Side-chain replacements in an antibody against UPF0250 protein DKW60_18310

The target is UPF0250 protein DKW60_18310 from Pseudomonadota: MSEEQESLIDFPCDFMIKAMGKTDSDFHQNVVEIGHRHDPKFDVTRIVARESKNGTYTSLSVTVYAESKPHLDKIYQDLFDNEHVLWAL

The starting binder is an antibody Fv: VH: QVQLQQSGPELVRPGVSVKISCKGSGYDLEDDEIHWVKQSHAESLEWIGVIDLDDGKTNYNQKFKDKATMTVDISSSTAYLELARLTSEDSAIYYCARNNVYEKYLDYWGQGTLVTVSS VL: DIVMTQTPKFLLVSAGDKVTITCKASQSILALLTWYQQKPGQSPKLLIYYASRRYTGVPDRFTGSGYGTDFTFTISTVQAEDLAVYFCQQQFTEVSTFGGGTKVEIK

Binder residues are marked HC (heavy chain) or LC (light chain) and numbered sequentially along each chain; unmarked residues are the target's. All structures and binding outcomes here are computed, with no measurements behind them.

The site includes a helix bearing Tyr76 and Phe80, strands bearing Met20, Tyr57, Leu86, Trp87 and Leu89, and nearby loops. At the start, HC CDR3 lies against Met20, Tyr57 and Trp87, while the light chain covers the helix and the Leu86 to Leu89 strand. Each variant is made from, and compared with, the best design so far, called the template.

True or false: HC E103W/LC L32R would boost affinity for the target?

Result: False; predicted affinity falls sharply. In the template, HC Glu103 hydrogen-bonds to Tyr57, and LC Leu32 rests against Phe80, Trp87 and Leu89. A charged arginine may suit that hydrophobic patch poorly, but the variant cannot be placed reliably on the target, so its contacts are unknown.

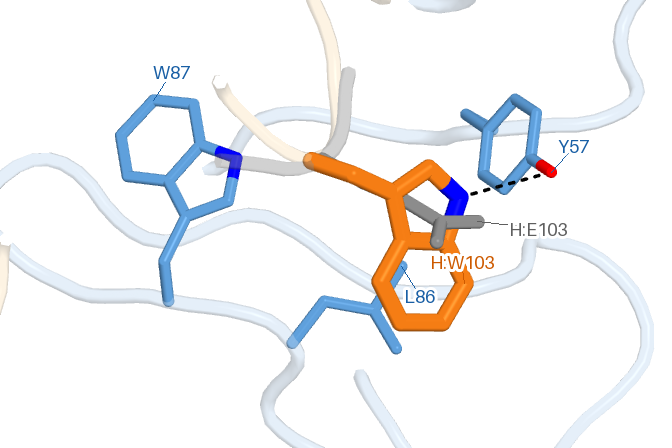
HC E103W near Tyr57, Leu86 and Trp87, with the old side chain gray, the new one orange and target residues blue. These views use one predicted model apiece and draw its polar contacts as dashes; the description keeps to bonds found in a majority of the models.

Does the HC Y102H/LC L30R variant lose affinity?

Result: No, predicted affinity is about the same, and the template stays. HC His102 preserves the tyrosine's contacts with Met20, Ser52 and Tyr57 and its backbone hydrogen bond to Trp87, suggesting that another ring can serve here. LC Arg30 gives up the leucine's contacts with Met1 and Phe80 but gains a hydrogen bond to Tyr76.

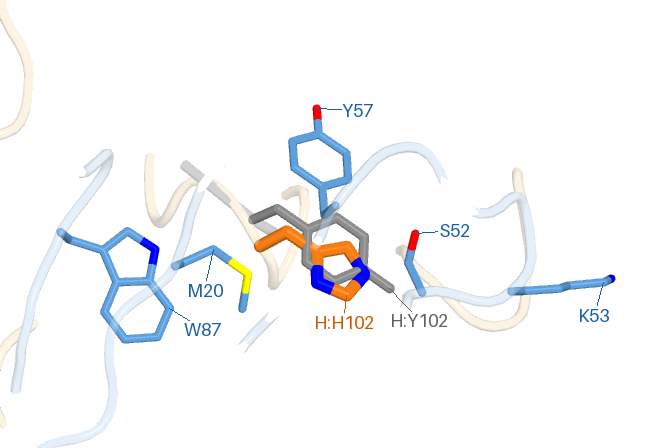
HC Y102H with Met20, Ser52, Tyr57 and Trp87.

Is LC S28T/R53D a neutral change as far as binding goes?

Result: No, it is predicted to be detrimental. LC Ser28 hydrogen-bonds to the Met1 backbone, and LC Arg53 to the backbone of Phe80, Asn82 and Val85. An aspartate side chain cannot donate hydrogen bonds to carbonyls, which may explain the loss, though there is no dependable model of this complex.

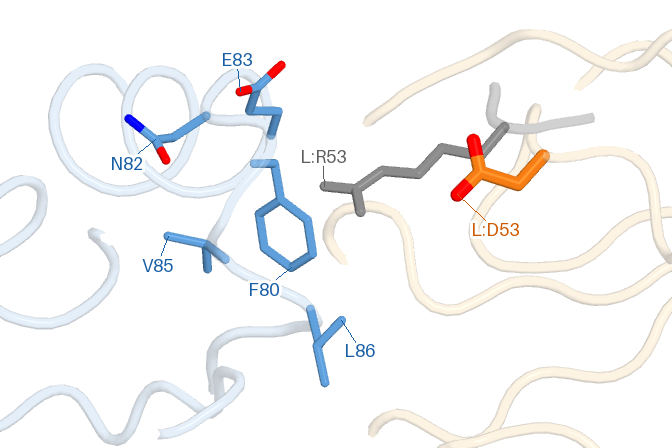
LC R53D with Phe80, Asn82 and Val85.

How does HC E30D/Y102F with LC L32I/R53G look for binding?

Result: Very poor; computed binding deteriorates greatly. Three replacements are conservative, although two of those alter packing residues, HC Tyr102 and LC Leu32. Glycine at LC 53 removes the entire side chain that reaches the target backbone. It is a natural suspect, but with four changes and an uncertain binding geometry, blame cannot be assigned.

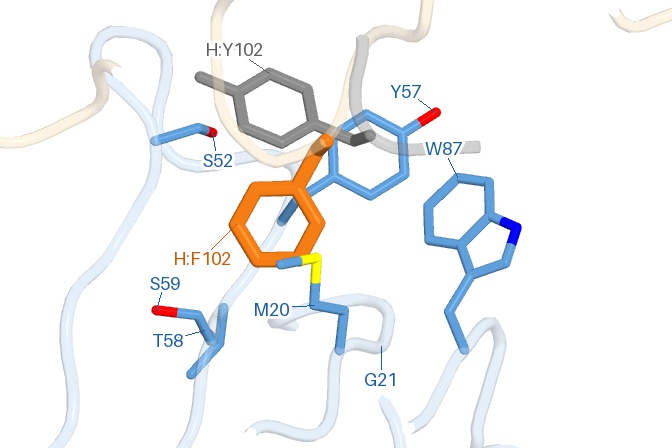
HC Y102F with Met20, Ser52, Tyr57 and Trp87.

How does HC Y102Q/LC R53A change affinity?

Result: It is expected to lower it. Glutamine removes the ring that lies on Met20 and Tyr57, and alanine cannot make the arginine's hydrogen bonds. Either loss could matter, and the modelled complex is too uncertain to distinguish them.

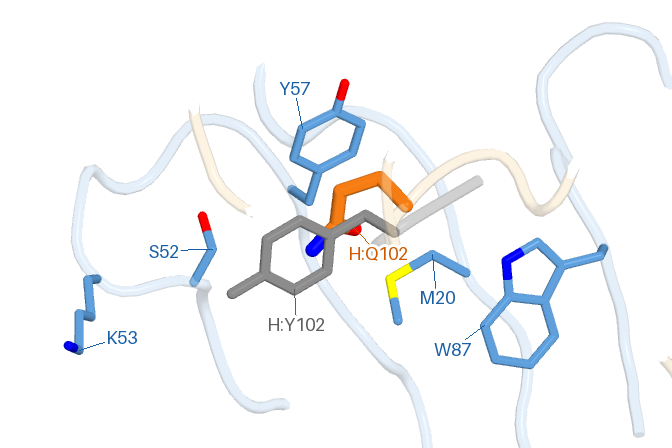
HC Y102Q, laid onto the template's pose, with Met20, Ser52, Tyr57 and Trp87.

Is the interaction likely to be reinforced by HC E103G/LC R53Y?

Result: No, it is predicted to be severely undermined. Glycine leaves no side chain to meet Tyr57, and a rigid, neutral tyrosine probably cannot reproduce the arginine's several backbone bonds. Again, no trustworthy arrangement emerges, and the starting design remains the template.

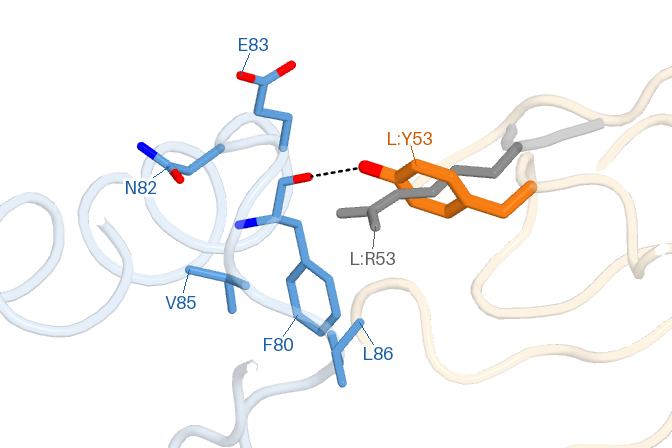
LC R53Y with Phe80, Asn82 and Val85.

True or false: HC D52Y/E103L would boost affinity?

Result: True, predicted affinity goes up, and this becomes the template. HC Leu103 trades the hydrogen bond to Tyr57 for nonpolar contact, which plausibly suits that aromatic ring. HC 52 makes no lasting target contact before or after, though it could act indirectly.

Other contacts shift too. The salt bridge to target Lys53 passes from HC Asp54 to HC Glu30. LC Tyr50 gains contact with Phe80 and a hydrogen bond to the Ala88 backbone, while LC Leu30 and LC Leu32 leave Phe80.

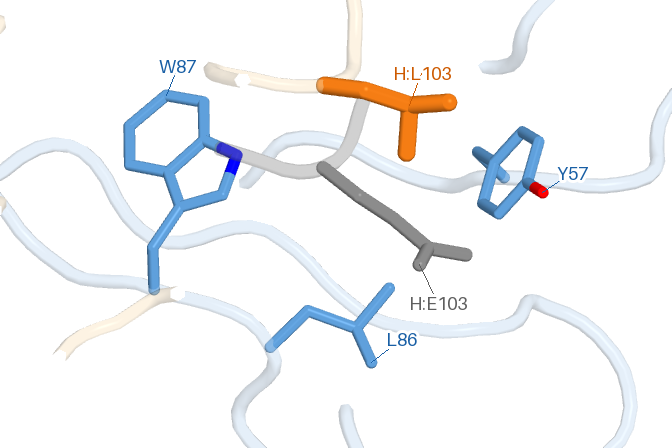
HC E103L with Tyr57, Leu86 and Trp87.

Does the LC S52K/R53K variant lose affinity?

Result: No, it gains predicted affinity, and both replacements are carried forward. Where LC Ser52 only grazes Phe80, LC Lys52 lies against it and hydrogen-bonds to its backbone. LC Lys53 keeps the arginine's bond to Val85, exchanges those to Phe80 and Asn82 for one to the Glu83 backbone, and contacts Leu86. Two flexible donors may serve this stretch of carbonyls better than one.

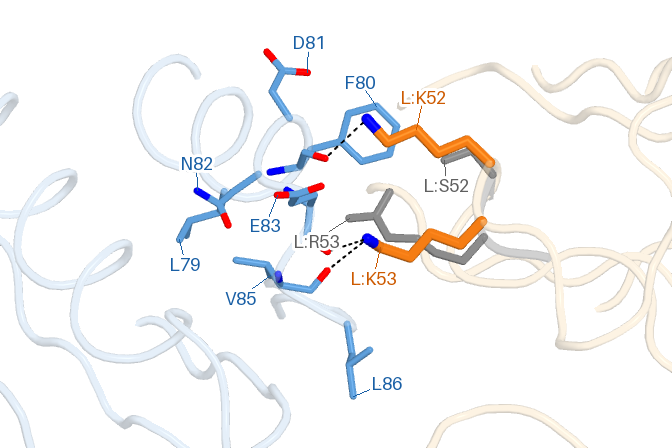
LC S52K/R53K with Phe80, Glu83, Val85 and Leu86.

Is HC D31G/LC L32K neutral for binding?

Result: No, the prediction is strongly detrimental. LC Lys32 retains the leucine's contact with Leu89 but loses Trp87, and HC Lys104 also leaves Trp87. HC Gly31 forfeits only a glancing contact with target Lys53. Placing a charge beside hydrophobic side chains seems the likelier cause, although glycine could also loosen its loop.

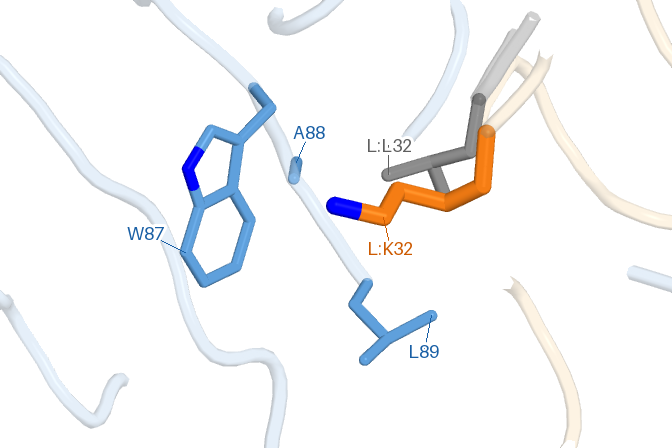
LC L32K with Trp87, Ala88 and Leu89.

How does HC L103T/LC Y50R look for binding?

Result: Poor; modelled binding deteriorates. HC Thr103 still meets Tyr57, but offers less nonpolar surface than leucine. LC Arg50 keeps the tyrosine's packing partners, Phe80, Leu86 and Trp87, while its backbone hydrogen bond moves from Ala88 to Leu86. LC Lys52 also loses its hold on Phe80. Reaching the same neighbours may not be enough when the chemistry differs.

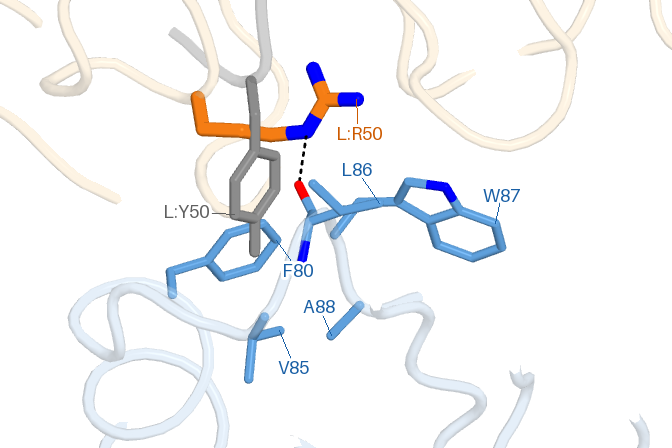
LC Y50R with Phe80, Leu86, Trp87 and Ala88.

How does LC Y49R/F92L change affinity?

Result: It is expected to leave it about unchanged, so the template stays. LC 49 loses a marginal contact with Leu86, and LC Leu92 only brushes Met1 and Leu89, where phenylalanine sits more closely. LC Leu30 and LC Leu32 regain Phe80, while LC Tyr50 and LC Lys52 lose hydrogen bonds to the target backbone. These shifts may offset each other.

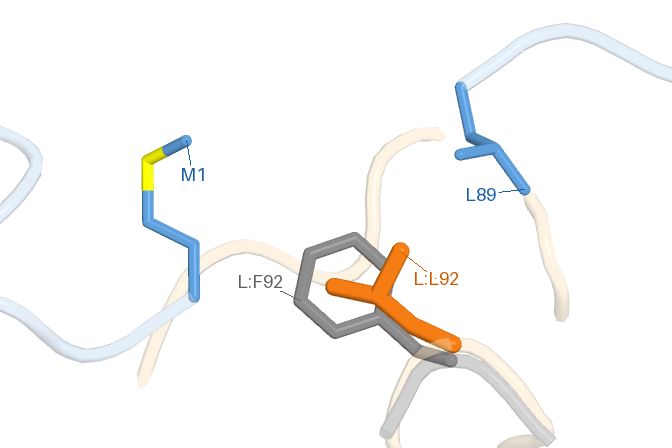
LC F92L with Met1 and Leu89.

Is the interaction likely to be reinforced by HC N100L/L103H with LC Y50I/F92D?

Result: No, it is predicted to be undermined. LC Ile50 loses the tyrosine's contact with Leu86 and its bond to Ala88, and LC Asp92 puts a charge near Leu89 in place of a packed ring. HC His103 still meets Tyr57, which HC Leu100 just reaches. The light-chain losses offer a plausible explanation, but no replacement is isolated.

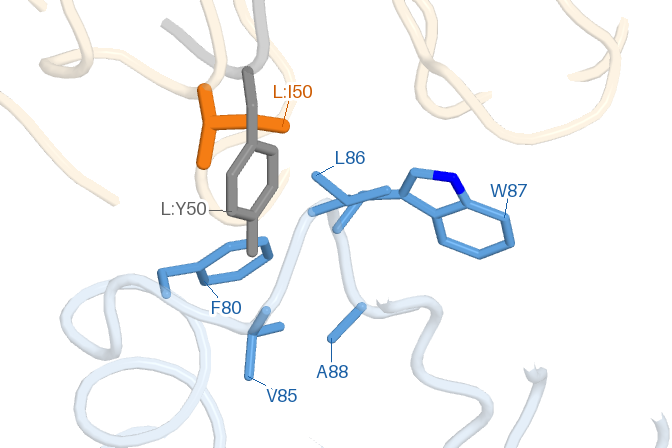
LC Y50I with Phe80, Leu86, Trp87 and Ala88.

True or false: HC Y102V/L103I would boost affinity?

Result: False; computed affinity goes down. HC Val102 keeps Met20, Tyr57 and the backbone hydrogen bond to Trp87, but no longer reaches target Ser52. HC Ile103 contacts Tyr57 as leucine does. A short, branched valine may cover this surface less well than a flat ring.

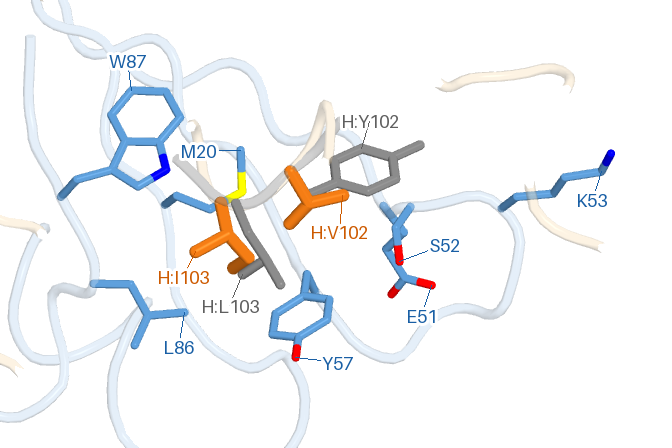
HC Y102V/L103I with Met20, Ser52, Tyr57 and Trp87.

Does the HC L103I/LC S28G variant lose affinity?

Result: No, predicted affinity is roughly preserved, and the template is unchanged. HC Ile103 again rests on Tyr57, and LC 28 only skims the target's N-terminus as either serine or glycine. Since isoleucine is tolerated here, HC Y102V is the likelier cause of the previous variant's loss.

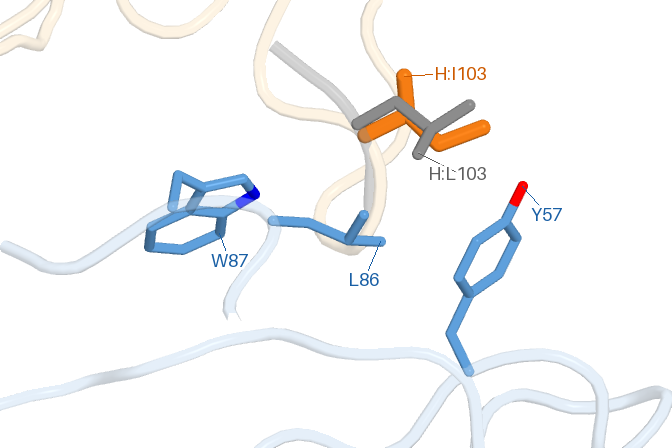
HC L103I with Tyr57, Leu86 and Trp87.

Is HC L103Y/LC Y50H a neutral change?

Result: No, it is computed to be detrimental. HC Tyr103 adds contact with Leu86 to that with Tyr57. LC His50 keeps the tyrosine's packing partners but bonds to the backbone of Leu86 instead of Ala88, perhaps because it is shorter. LC Lys53 also loses Glu83 and Leu86. This pair alone cannot show which replacement is responsible.

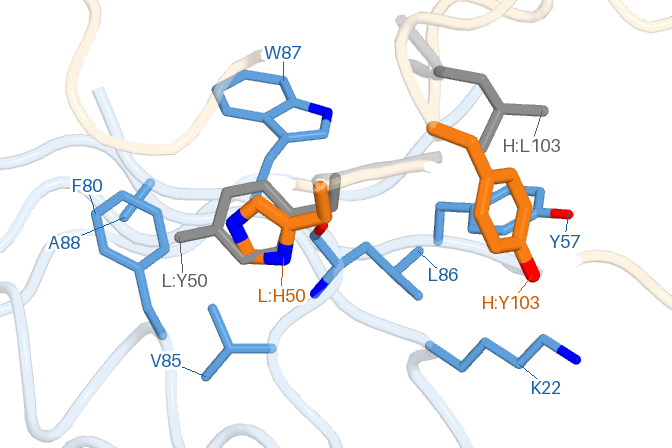
HC L103Y/LC Y50H with Tyr57, Phe80, Leu86, Trp87 and Ala88.

How does HC D31E/D54V/L103Y with LC T93S look for binding?

Result: Promising: predicted binding improves, and all four replacements enter the template. HC Tyr103 lies against Tyr57 and Leu86 and hydrogen-bonds to Tyr57, combining what leucine and glutamate offer separately. HC Glu31, longer than aspartate, forms a hydrogen bond to the backbone of target Lys53. HC 54 and LC 93 make no persistent contact before or after.

The credit cannot be divided among them. However, HC Tyr103 and the loss of LC Lys53's contacts with Glu83 and Leu86 both recur here, which points to LC Y50H as the previous variant's problem.

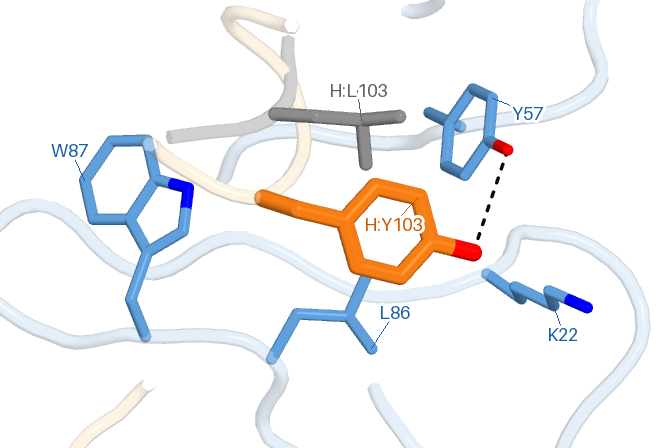
HC L103Y with Lys22, Tyr57, Leu86 and Trp87.

How does HC K104V with LC L32M/Y50V/A51L change affinity?

Result: It is expected to lower it greatly. LC Val50 loses Leu86 and the Ala88 hydrogen bond, LC Leu51 loses alanine's faint contact with Phe80, and LC Lys52 leaves Phe80 for a salt bridge with Asp81. HC Val104 retains Trp87, and LC Met32 even adds Phe80 and Trp87. That extra packing apparently cannot make up for the disturbance in LC CDR2.

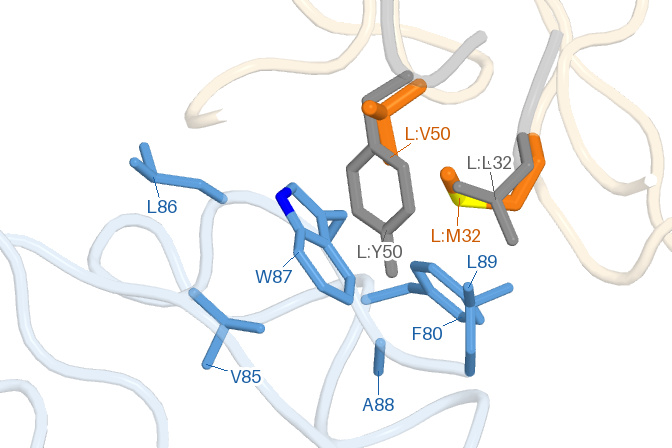
LC L32M/Y50V with Phe80, Leu86, Trp87, Ala88 and Leu89.

Is the interaction likely to be reinforced by HC Y103E/LC K53R?

Result: No, restoring these two starting residues is predicted to undermine it. HC Glu103 still touches and hydrogen-bonds to Tyr57 but loses Leu86. LC Arg53 adds backbone bonds to Asn82 and Leu86 and lies against Leu86, so the contacts alone do not explain the decline. A carboxylate may simply be more costly than a tyrosine to shield from water here.

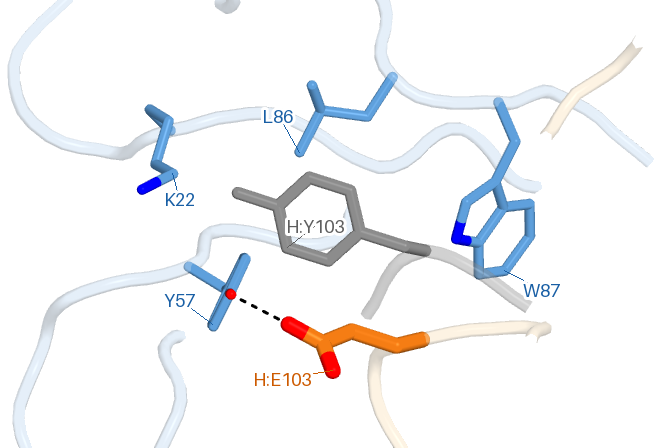
HC Y103E with Lys22, Tyr57, Leu86 and Trp87.

The best design overall carries HC D31E/D52Y/D54V/E103Y and LC S52K/R53K/T93S. It is predicted to bind far better than the starting design, and its interface is modelled with confidence.

Its sequence is: VH: QVQLQQSGPELVRPGVSVKISCKGSGYDLEEDEIHWVKQSHAESLEWIGVIYLVDGKTNYNQKFKDKATMTVDISSSTAYLELARLTSEDSAIYYCARNNVYYKYLDYWGQGTLVTVSS VL: DIVMTQTPKFLLVSAGDKVTITCKASQSILALLTWYQQKPGQSPKLLIYYAKKRYTGVPDRFTGSGYGTDFTFTISTVQAEDLAVYFCQQQFSEVSTFGGGTKVEIK

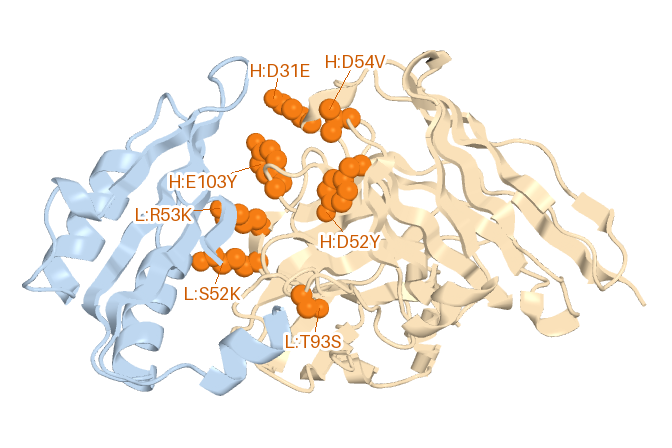
The whole final complex, with the target pale blue, the binder pale orange and side chains that differ from the start as orange spheres.

What does this target want from a binder? The predictions favor aromatic packing on its strands, supported by hydrogen bonds to its backbone. HC 102 does well with a ring, tyrosine or histidine, over Met20, Ser52 and Tyr57. At HC 103 they favor a tyrosine spanning Tyr57 and Leu86, with leucine or isoleucine also workable. LC 50 appears to need tyrosine, which covers Phe80, Leu86 and Trp87 while reaching the Ala88 backbone. LC Leu32 against Leu89 and HC Lys104 against Trp87 complete this core.

Around it, the predictions favor long, positively charged donors at LC 52 and LC 53 for the backbone from Phe80 to Val85, and glutamates at HC 30 and HC 31 beside target Lys53. LC 28, 30, 49 and 92 seem more forgiving. They disfavor a positive charge at LC 32, losing the ring at HC 102, replacing LC Tyr50, and small, acidic or aromatic residues at LC 53. Because every variant combines replacements, each of these preferences is an inference.